# Fitting an antibody to a chagasin domain

How does one binder satisfy both a strand crowded with opposite charges and a neighbouring surface rich in proline? Charges need suitable partners to repay the loss of water, while proline rings need a close nonpolar fit. This is the problem facing an antibody Fv against the proteinase inhibitor I42 chagasin domain-containing protein of Angustibacter sp. Root456.

Target sequence: MVISLEETPTTGYQWEVADAPQGVEVDDTRFEPPKSQAPGAAGRRVITVRATAVGEHHLHVQRRRAWEPAAAETLEVVVNAS

Starting antibody: VH: QVQLQESGAEVMKPGASVKISCKATGYTFTLGYMEWVKQRPGHGLEWIGEIGPKSGRTYYNEKFKGKATFTADTSSNTAYMQLSSLTSEDSAVYYCARSNDYIDYWGQGTTLTVSS VL: DIELTQSPATLSVTPGDSVSLSCRASQSIVYLLHWYQQKSHESPRLLIKYANQLFSGIPSRFSGSGSGTDFTLSINSVETEDFGMYFCQQTYGFPLTFGGGTKLEIK

The predicted pose of the binder on its target:
Amino acid sequence: MVISLEETPTTGYQWEVADAPQGVEVDDTRFEPPKSQAPGAAGRRVITVRATAVGEHHLHVQRRRAWEPAAAETLEVVVNAS
Amino acid sequence: QVQLQESGAEVMKPGASVKISCKATGYTFTLGYMEWVKQRPGHGLEWIGEIGPKSGRTYYNEKFKGKATFTADTSSNTAYMQLSSLTSEDSAVYYCARSNDYIDYWGQGTTLTVSS
Amino acid sequence: DIELTQSPATLSVTPGDSVSLSCRASQSIVYLLHWYQQKSHESPRLLIKYANQLFSGIPSRFSGSGSGTDFTLSINSVETEDFGMYFCQQTYGFPLTFGGGTKLEIK
């Protein structure tokens, strides 16, 4: 499963996995460059996750600056495996 | 504190193969990528490629395909680069470097000398 | 391949001078440009990421600017420990590439 989120690293913000439950593994996280040439253009954070157990799993991702303890934004992602 | 410890200097004959190791400490080895970089006087810094240590996914600079082979051992937190069919052009300092979208920490470098 | 051209090749200065180092990309790399310092007999270290973000632990006399194709590393009041090589590097596209470097040396 691939999660794709808008990210502008020049602001200091980065999407990260806040907590990964048992039964989900994060295989990769990579920033894809902007397609726009505008200064400060947004690119994409691409997170690849994989279910390692059967069932419904709830993964949390958050947008945060490394020097700030609180996230600006949090999302829940549901990962299903049969 | 992130630390990348490379194996010691090597002196090799042409035609041989060598395997350089890079042991990682002070961070989660399975996050991000390990980069490999060649440095020769007059040629600056050349990116050889990278490996994702968990996935085993590799990306090679086309210039080094068939020359370099990357592996990683997550049980020992060690990345490896093998160089094959050595020539004098392979004499250089080789760095491993950790990246998470950009290189932030470098190993101390491994000097390889290939002499007849 | 994305070529990075650094200028000048060598910059001779006296401690206390302020300097600017140029890196020019052969195509737009937006802001995906990073700066490294390499002192004699040492490995490189990261100074600036994403064109203008100072890396943790790097003195504030270092700064970066630019986007697209033209980038600048500035050192306000050069100190004796700043002499060495400076490289730019792009992460916009594979293969990843480095500039040829600028040598900062004592006059």
């Amino acid at each position: 499963m691939v999660i794709s989120l808008e990210e502008t690293p020049t602001t200091g913000y980065q999407w990260e996995v806040a907590d990964a439950p048992q039964g989900v593994e994060v295989d990769d996280t990579r920033f894809e460059p902007p397609k726009s040439q505008a200064p400060g253009a947004a690119g994409r954070r691409v997170i690849t996750v994989r279910a390692t157990a059967v069932g419904e799993h709830h993964l949390h991702v958050q947008r945060r600056r490394a020097w700030e303890p609180a996230a600006a934004e949090t999302l829940e992602v549901v990962v299903n495996a049969s | 504190q992130v630390q990348l410890q490379e194996s010691g200097a090597e002196v090799m004959k042409p035609g041989a193969s060598v395997k350089i190791s890079c042991k990682a400490t002070g961070y989660t080895f399975t996050l991000g990528y390990m980069e490999w970089v060649k440095q020769r006087p007059g040629h600056g810094l050349e990116w050889i490629g990278e490996i994702g240590p968990k996935s085993g996914r590799t990306y090679y600079n086309e210039k080094f395909k068939g020359k370099a082979t990357f592996t990683a051992d997550t049980s020992s937190n060690t990345a490896y680069m093998q160089l094959s069919s050595l020539t004098s052009e392979d004499s250089a300092v080789y760095y491993c470097a950790r990246s998470n979208d950009y290189i932030d920490y470098w190993g101390q470098g491994t000097t390889l000398t290939v002499s007849s | 391949d994305i070529e990075l051209t650094q200028s000048p090749a060598t910059l001779s200065v006296t401690p206390g001078d302020s300097v600017s180092l140029s890196c020019r990309a052969s195509q737009s790399i937006v802001y995906l440009l990073h700066w490294y310092q390499q002192k004699s007999h040492e490995s490189p270290r990261l100074l600036i990421k994403y064109a203008n973000q100072l890396f943790s632990g790097i003195p504030s006399r270092f700064s970066g600017s630019g986007s697209g194709t033209d980038f600048t590393l500035s050192i306000n009041s050069v100190e004796t420990e700043d002499f060495g090589m400076y490289f730019c590097q792009q992460t916009y596209g594979f293969p990843l590439t480095f500039g040829g470097g600028t040598k900062l040396e004592i006059k």

Every structure and outcome here is a computed prediction, untested by experiment. Antibody residues are marked HC (heavy chain) or LC (light chain), unmarked residues belong to the target, and numbering is sequential along each chain. The starting antibody is the first running best.

## 1. LC Y31V

Problem: Does LC Y31V reduce the binder's hold?

Solution: Yes, the predicted hold falls sharply. LC Tyr31 lies against Pro9, Thr10, Pro34 and Gly40 and hydrogen-bonds to the Ala41 backbone. Valine, probably too short to span this patch, yields no reliable placement.

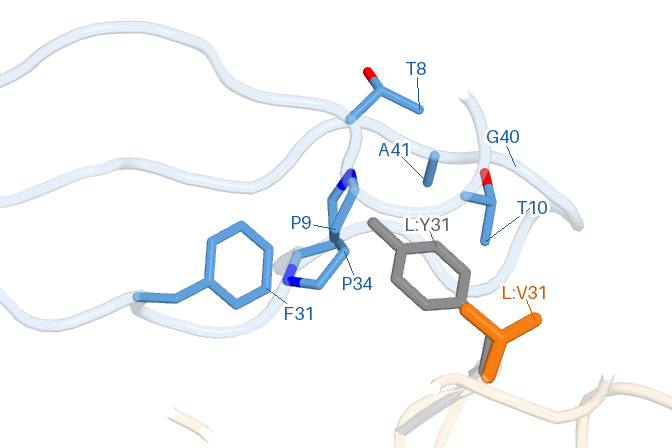
LC Y31V overlaid on the earlier pose near Pro9, Pro34 and Ala41, with the old side chain gray, the new orange and target residues blue. Dashes in these pictures mark polar contacts in a single prediction; a bond that most other predictions lack is treated as absent in the text.

## 2. LC S28G

Problem: Could LC S28G cost some grip?

Solution: No, the modelled grip tightens. The serine's hydrogen bond to Gln37 disappears, but LC Tyr92 and the LC Val30 backbone now bond to that glutamine. Glycine may let the loop settle closer. This becomes the running best.

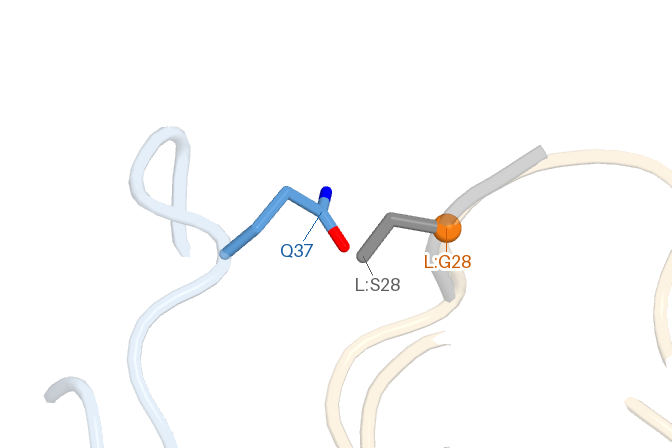
LC S28G beside Gln37.

## 3. HC L31A, Y33K, K54R and LC V30I

Problem: With these substitutions swapped in, does the binder hold differently?

Solution: Yes, it is predicted to lose hold. HC Tyr33 touches and hydrogen-bonds to Asp28 and Arg30; lysine pairs with Asp28 but brings positive charge near Arg30. HC position 54 loses its Glu25 salt bridge, while the other substituted positions change little. No single cause is isolated.

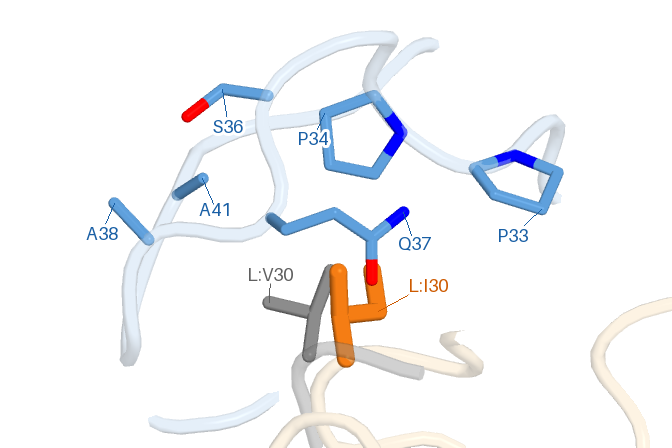
LC V30I near Pro34 and Gln37.

## 4. HC Y33D

Problem: Is HC Y33D enhancing, neutral or detrimental?

Solution: Strongly detrimental to predicted affinity. The antibody has no convincing docked position. Aspartate removes the ring lying against Asp28 and Arg30, and repulsion from Asp28 may outweigh any attraction to Arg30.

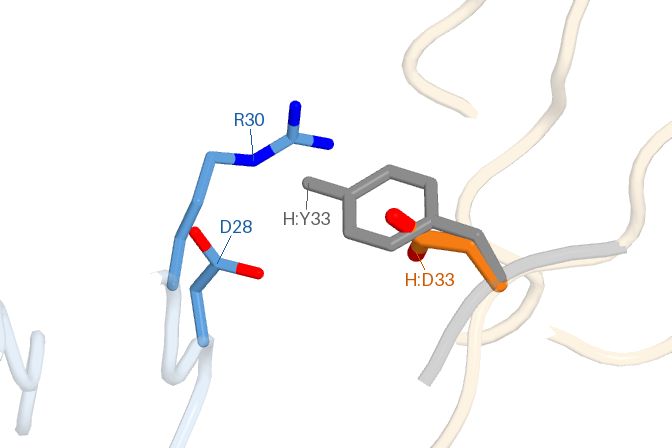
HC Y33D overlaid on the earlier pose beside Asp28 and Arg30.

## 5. LC I29H

Problem: Does LC I29H raise binding?

Solution: It doesn't; it lowers predicted binding. Isoleucine only grazes Gln37, histidine makes no lasting contact, and the antibody docks differently. Perhaps isoleucine supports the loop's shape from within.

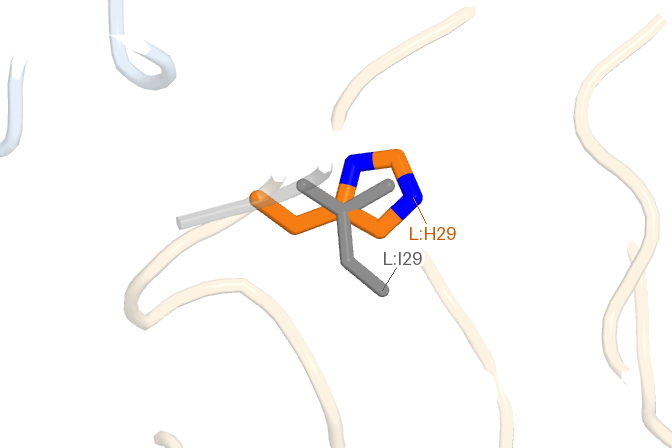
LC I29H, with the old binder overlaid on the new pose.

## 6. HC K54R

Problem: Does HC K54R weaken the hold?

Solution: No, the computed hold is about the same. Arginine adds contact with Asp27 but, like lysine, pairs with Glu25 and sits near the positive Arg50. The running best keeps lysine.

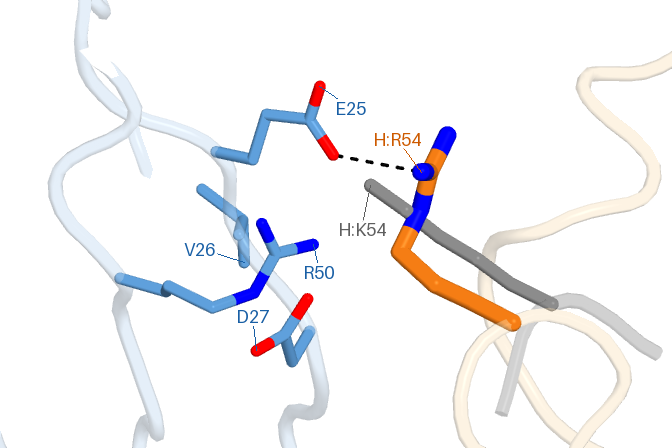
HC K54R among Glu25, Asp27 and Arg50.

## 7. LC Y50W

Problem: Could LC Y50W loosen the grip?

Solution: No, the predicted grip tightens. Tryptophan keeps tyrosine's contact with Pro9 and also reaches Phe31, so its larger ring plausibly buries more nonpolar surface. This candidate becomes the running best.

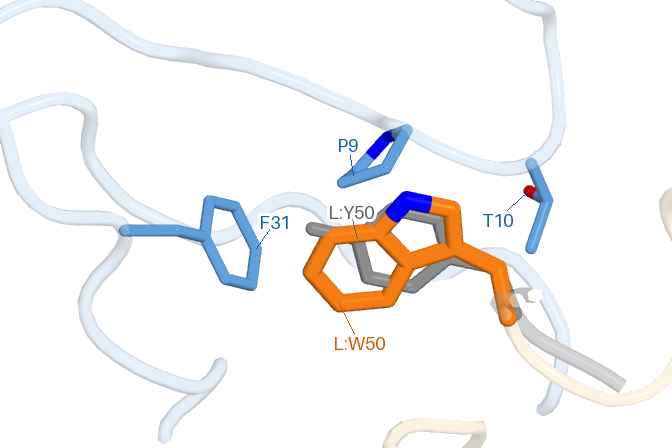
LC Y50W beside Pro9, Thr10 and Phe31.

## 8. HC K54Y and LC Y31H, L32N, W50M

Problem: If these go in together, does the hold change?

Solution: Yes, the modelled hold is far weaker, and no dependable complex emerges. The candidate removes the charge that pairs with Glu25 and replaces side chains covering Pro9, Phe31, Pro33 and Pro34. Their shares of the loss cannot be separated here.

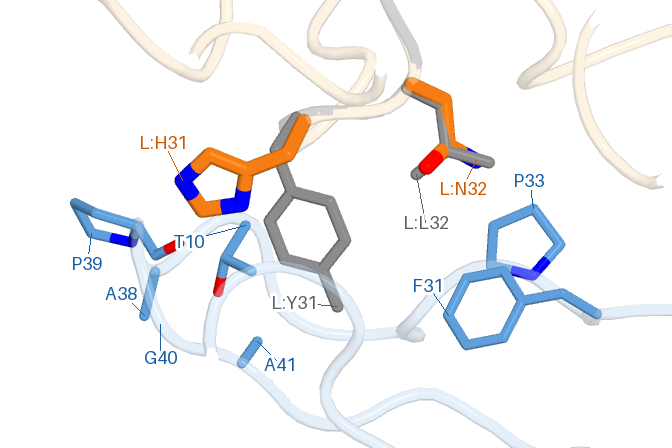
LC Y31H and L32N overlaid on the earlier pose near Thr10, Phe31 and Pro33.

## 9. LC G28L

Problem: How should LC G28L be classed: enhancing, neutral or detrimental?

Solution: Detrimental to computed affinity. Leucine rests against Gln37, which glycine scarcely reaches, but hydrogen bonds are lost between the LC Ile29 backbone and Gln37, and between HC Lys54 and the Val26 backbone. Bulk here may displace the loop.

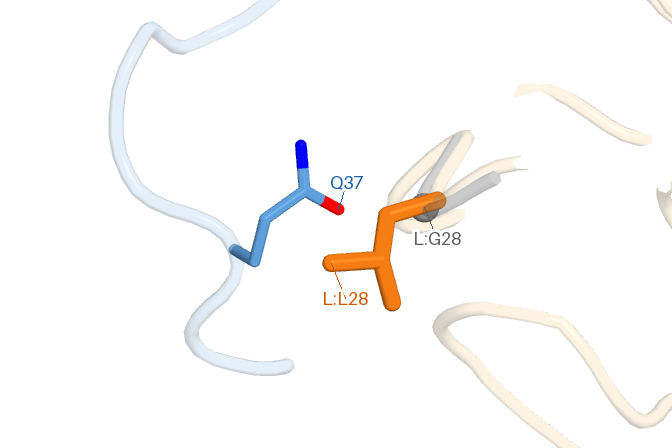
LC G28L beside Gln37.

## 10. HC N100L

Problem: Does HC N100L strengthen binding?

Solution: It doesn't; predicted binding is essentially flat. Asparagine merely brushes Thr29 and leucine finds no consistent partner, so little seems to be exchanged. The running best stands.

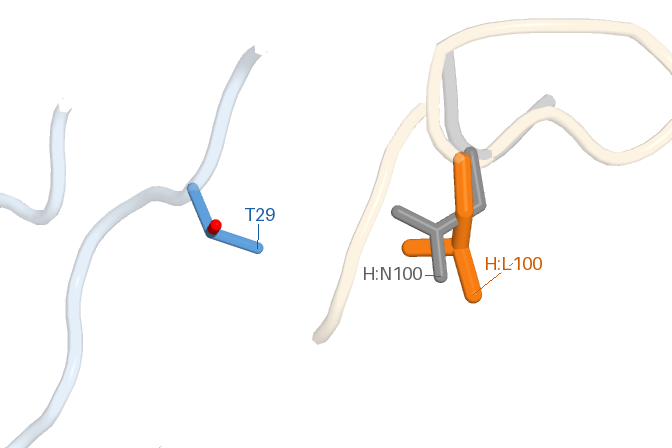
HC N100L near Thr29.

## 11. HC Y33L

Problem: Does HC Y33L reduce the hold?

Solution: Yes, the expected hold is reduced. Leucine keeps neither tyrosine's packing nor its hydrogen bonds with Asp28 and Arg30. This charged pair seems to favor a longer side chain with a polar tip.

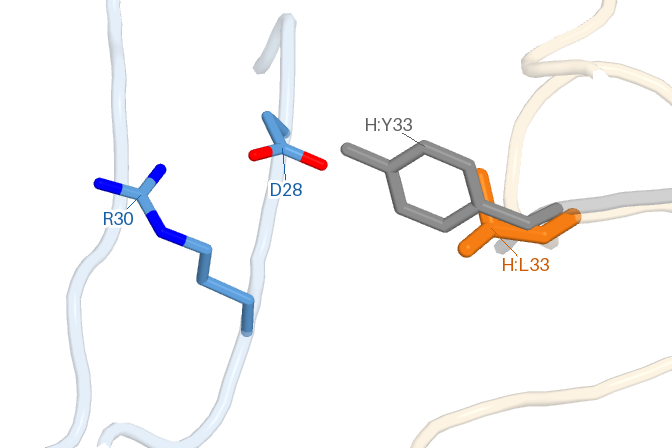
HC Y33L near Asp28 and Arg30.

## 12. HC Y33R

Problem: Could HC Y33R cost some grip?

Solution: No, the modelled grip stays about as before. Arginine still lies against Arg30, and it forms a salt bridge with Asp28 and a hydrogen bond to the Thr29 backbone. These gains may offset repulsion from Arg30. The running best retains tyrosine.

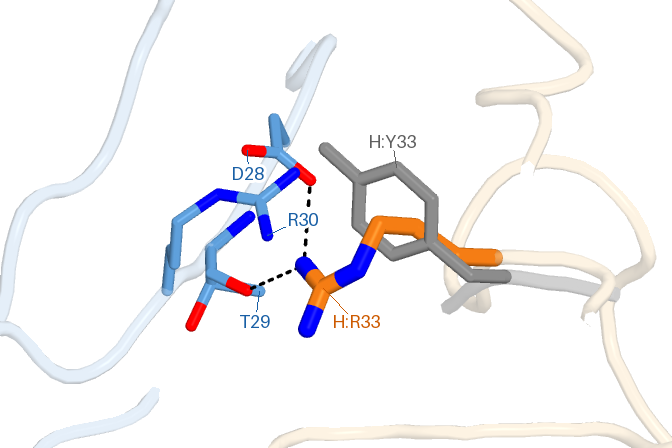
HC Y33R beside Asp28, Thr29 and Arg30.

## 13. LC Y31H

Problem: With LC Y31H alone, does the binder hold differently?

Solution: Yes, it loses much of its predicted hold and cannot be placed with confidence. Histidine is aromatic, but probably too small and polar to replace tyrosine against Pro9, Thr10, Phe31 and Pro34. This substitution could suffice to explain candidate 8.

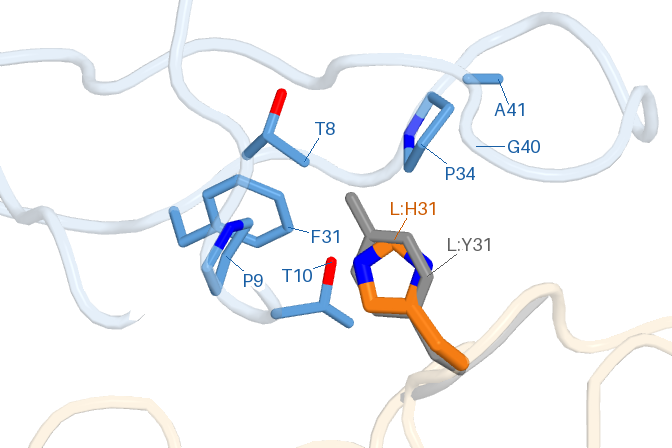
LC Y31H among Pro9, Thr10, Phe31 and Pro34.

## 14. LC Y31F

Problem: Is LC Y31F enhancing, neutral or detrimental?

Solution: Detrimental to predicted affinity, though less so than valine or histidine. Phenylalanine preserves the ring contacts but loses the hydrogen bond to Ala41, and the LC Ile29 and LC Val30 backbones lose theirs to Gln37. The ring seems to secure docking, while the hydroxyl may help seat the loop.

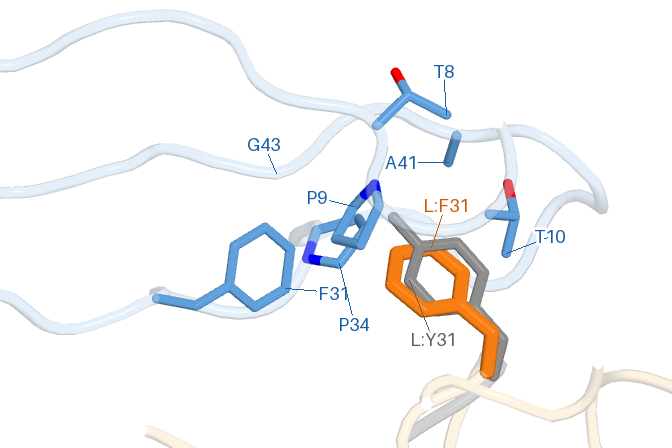
LC Y31F among Pro9, Phe31, Pro34 and Ala41.

## 15. HC G52K, K54R, N100L and LC F94K

Problem: Does this combination raise binding?

Solution: It does, in the prediction, and becomes the running best. HC Lys52 forms a salt bridge with Asp28 where glycine offers no contact, and HC Arg54 pairs with Asp27 where lysine pairs with Glu25. HC Leu100 settles against Thr29, while LC Lys94 gives up phenylalanine's faint touch on Arg30. Elsewhere, HC Leu31 meets Asp28 and HC Tyr33 loses its hydrogen bonds.

Better charge matching is a plausible reason. HC K54R and N100L are each neutral in earlier candidates, but that does not establish which substitution matters here.

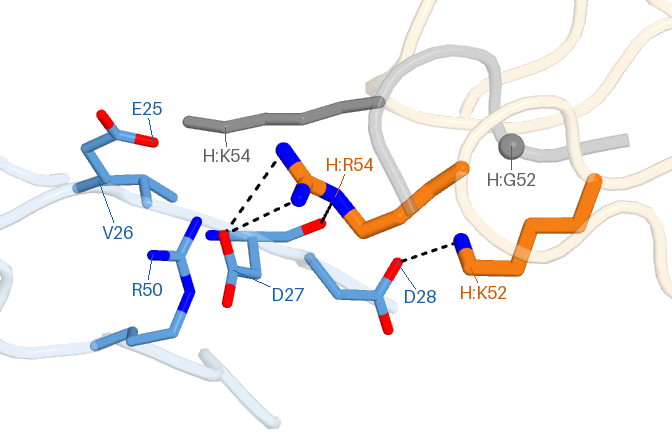
HC K54R and G52K near Glu25, Asp27, Asp28 and Arg50.

## 16. HC K52R, R54K, L100N and LC G28S

Problem: Do these substitutions reduce the hold?

Solution: Yes, the computed hold weakens. The salt bridges to Asp27 and Asp28 survive, but HC Asn100 hardly reaches Thr29. LC Ser28 bonds to Gln37 while LC Val30 lets go of it, echoing candidate 2 in reverse, though the cause is not isolated.

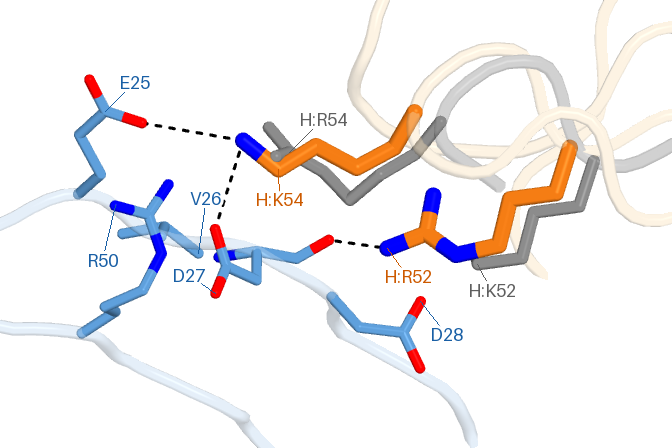
HC R54K and K52R near Asp27, Asp28 and Arg50.

## What this target wants

Candidate 15 is the overall best, predicted to bind far better than the start. It carries HC G52K, K54R and N100L with LC S28G, Y50W and F94K.

Final antibody: VH: QVQLQESGAEVMKPGASVKISCKATGYTFTLGYMEWVKQRPGHGLEWIGEIKPRSGRTYYNEKFKGKATFTADTSSNTAYMQLSSLTSEDSAVYYCARSLDYIDYWGQGTTLTVSS VL: DIELTQSPATLSVTPGDSVSLSCRASQGIVYLLHWYQQKSHESPRLLIKWANQLFSGIPSRFSGSGSGTDFTLSINSVETEDFGMYFCQQTYGKPLTFGGGTKLEIK

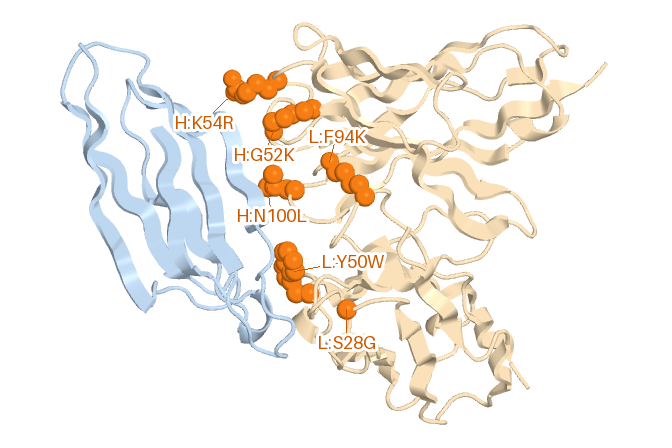
The final complex, with the target pale blue, the binder pale orange and side chains that differ from the start as orange spheres.

On the proline-rich surface, the predictions favor large aromatics: tyrosine at LC 31, with both ring and hydroxyl, and tryptophan at LC 50 against Pro9 and Phe31. LC Leu32 and LC Tyr92 cover Pro33. Near Gln37 they favor glycine at LC 28 and isoleucine at LC 29, apparently so the loop's backbone can engage.

Along the charged strand, they favor positive side chains at HC 52 and 54 facing Asp28 and Asp27, with leucine at HC 100 on Thr29, although only as a group that includes LC Lys94. HC Asp101, never varied, pairs with Arg45 and bonds to the Phe31 backbone.

The predictions argue against shrinking LC Tyr31, adding a side chain at LC 28, or placing histidine at LC 29. They also disfavor aspartate and leucine at HC 33, where tyrosine and arginine fare alike, at least before HC Lys52 takes over Asp28.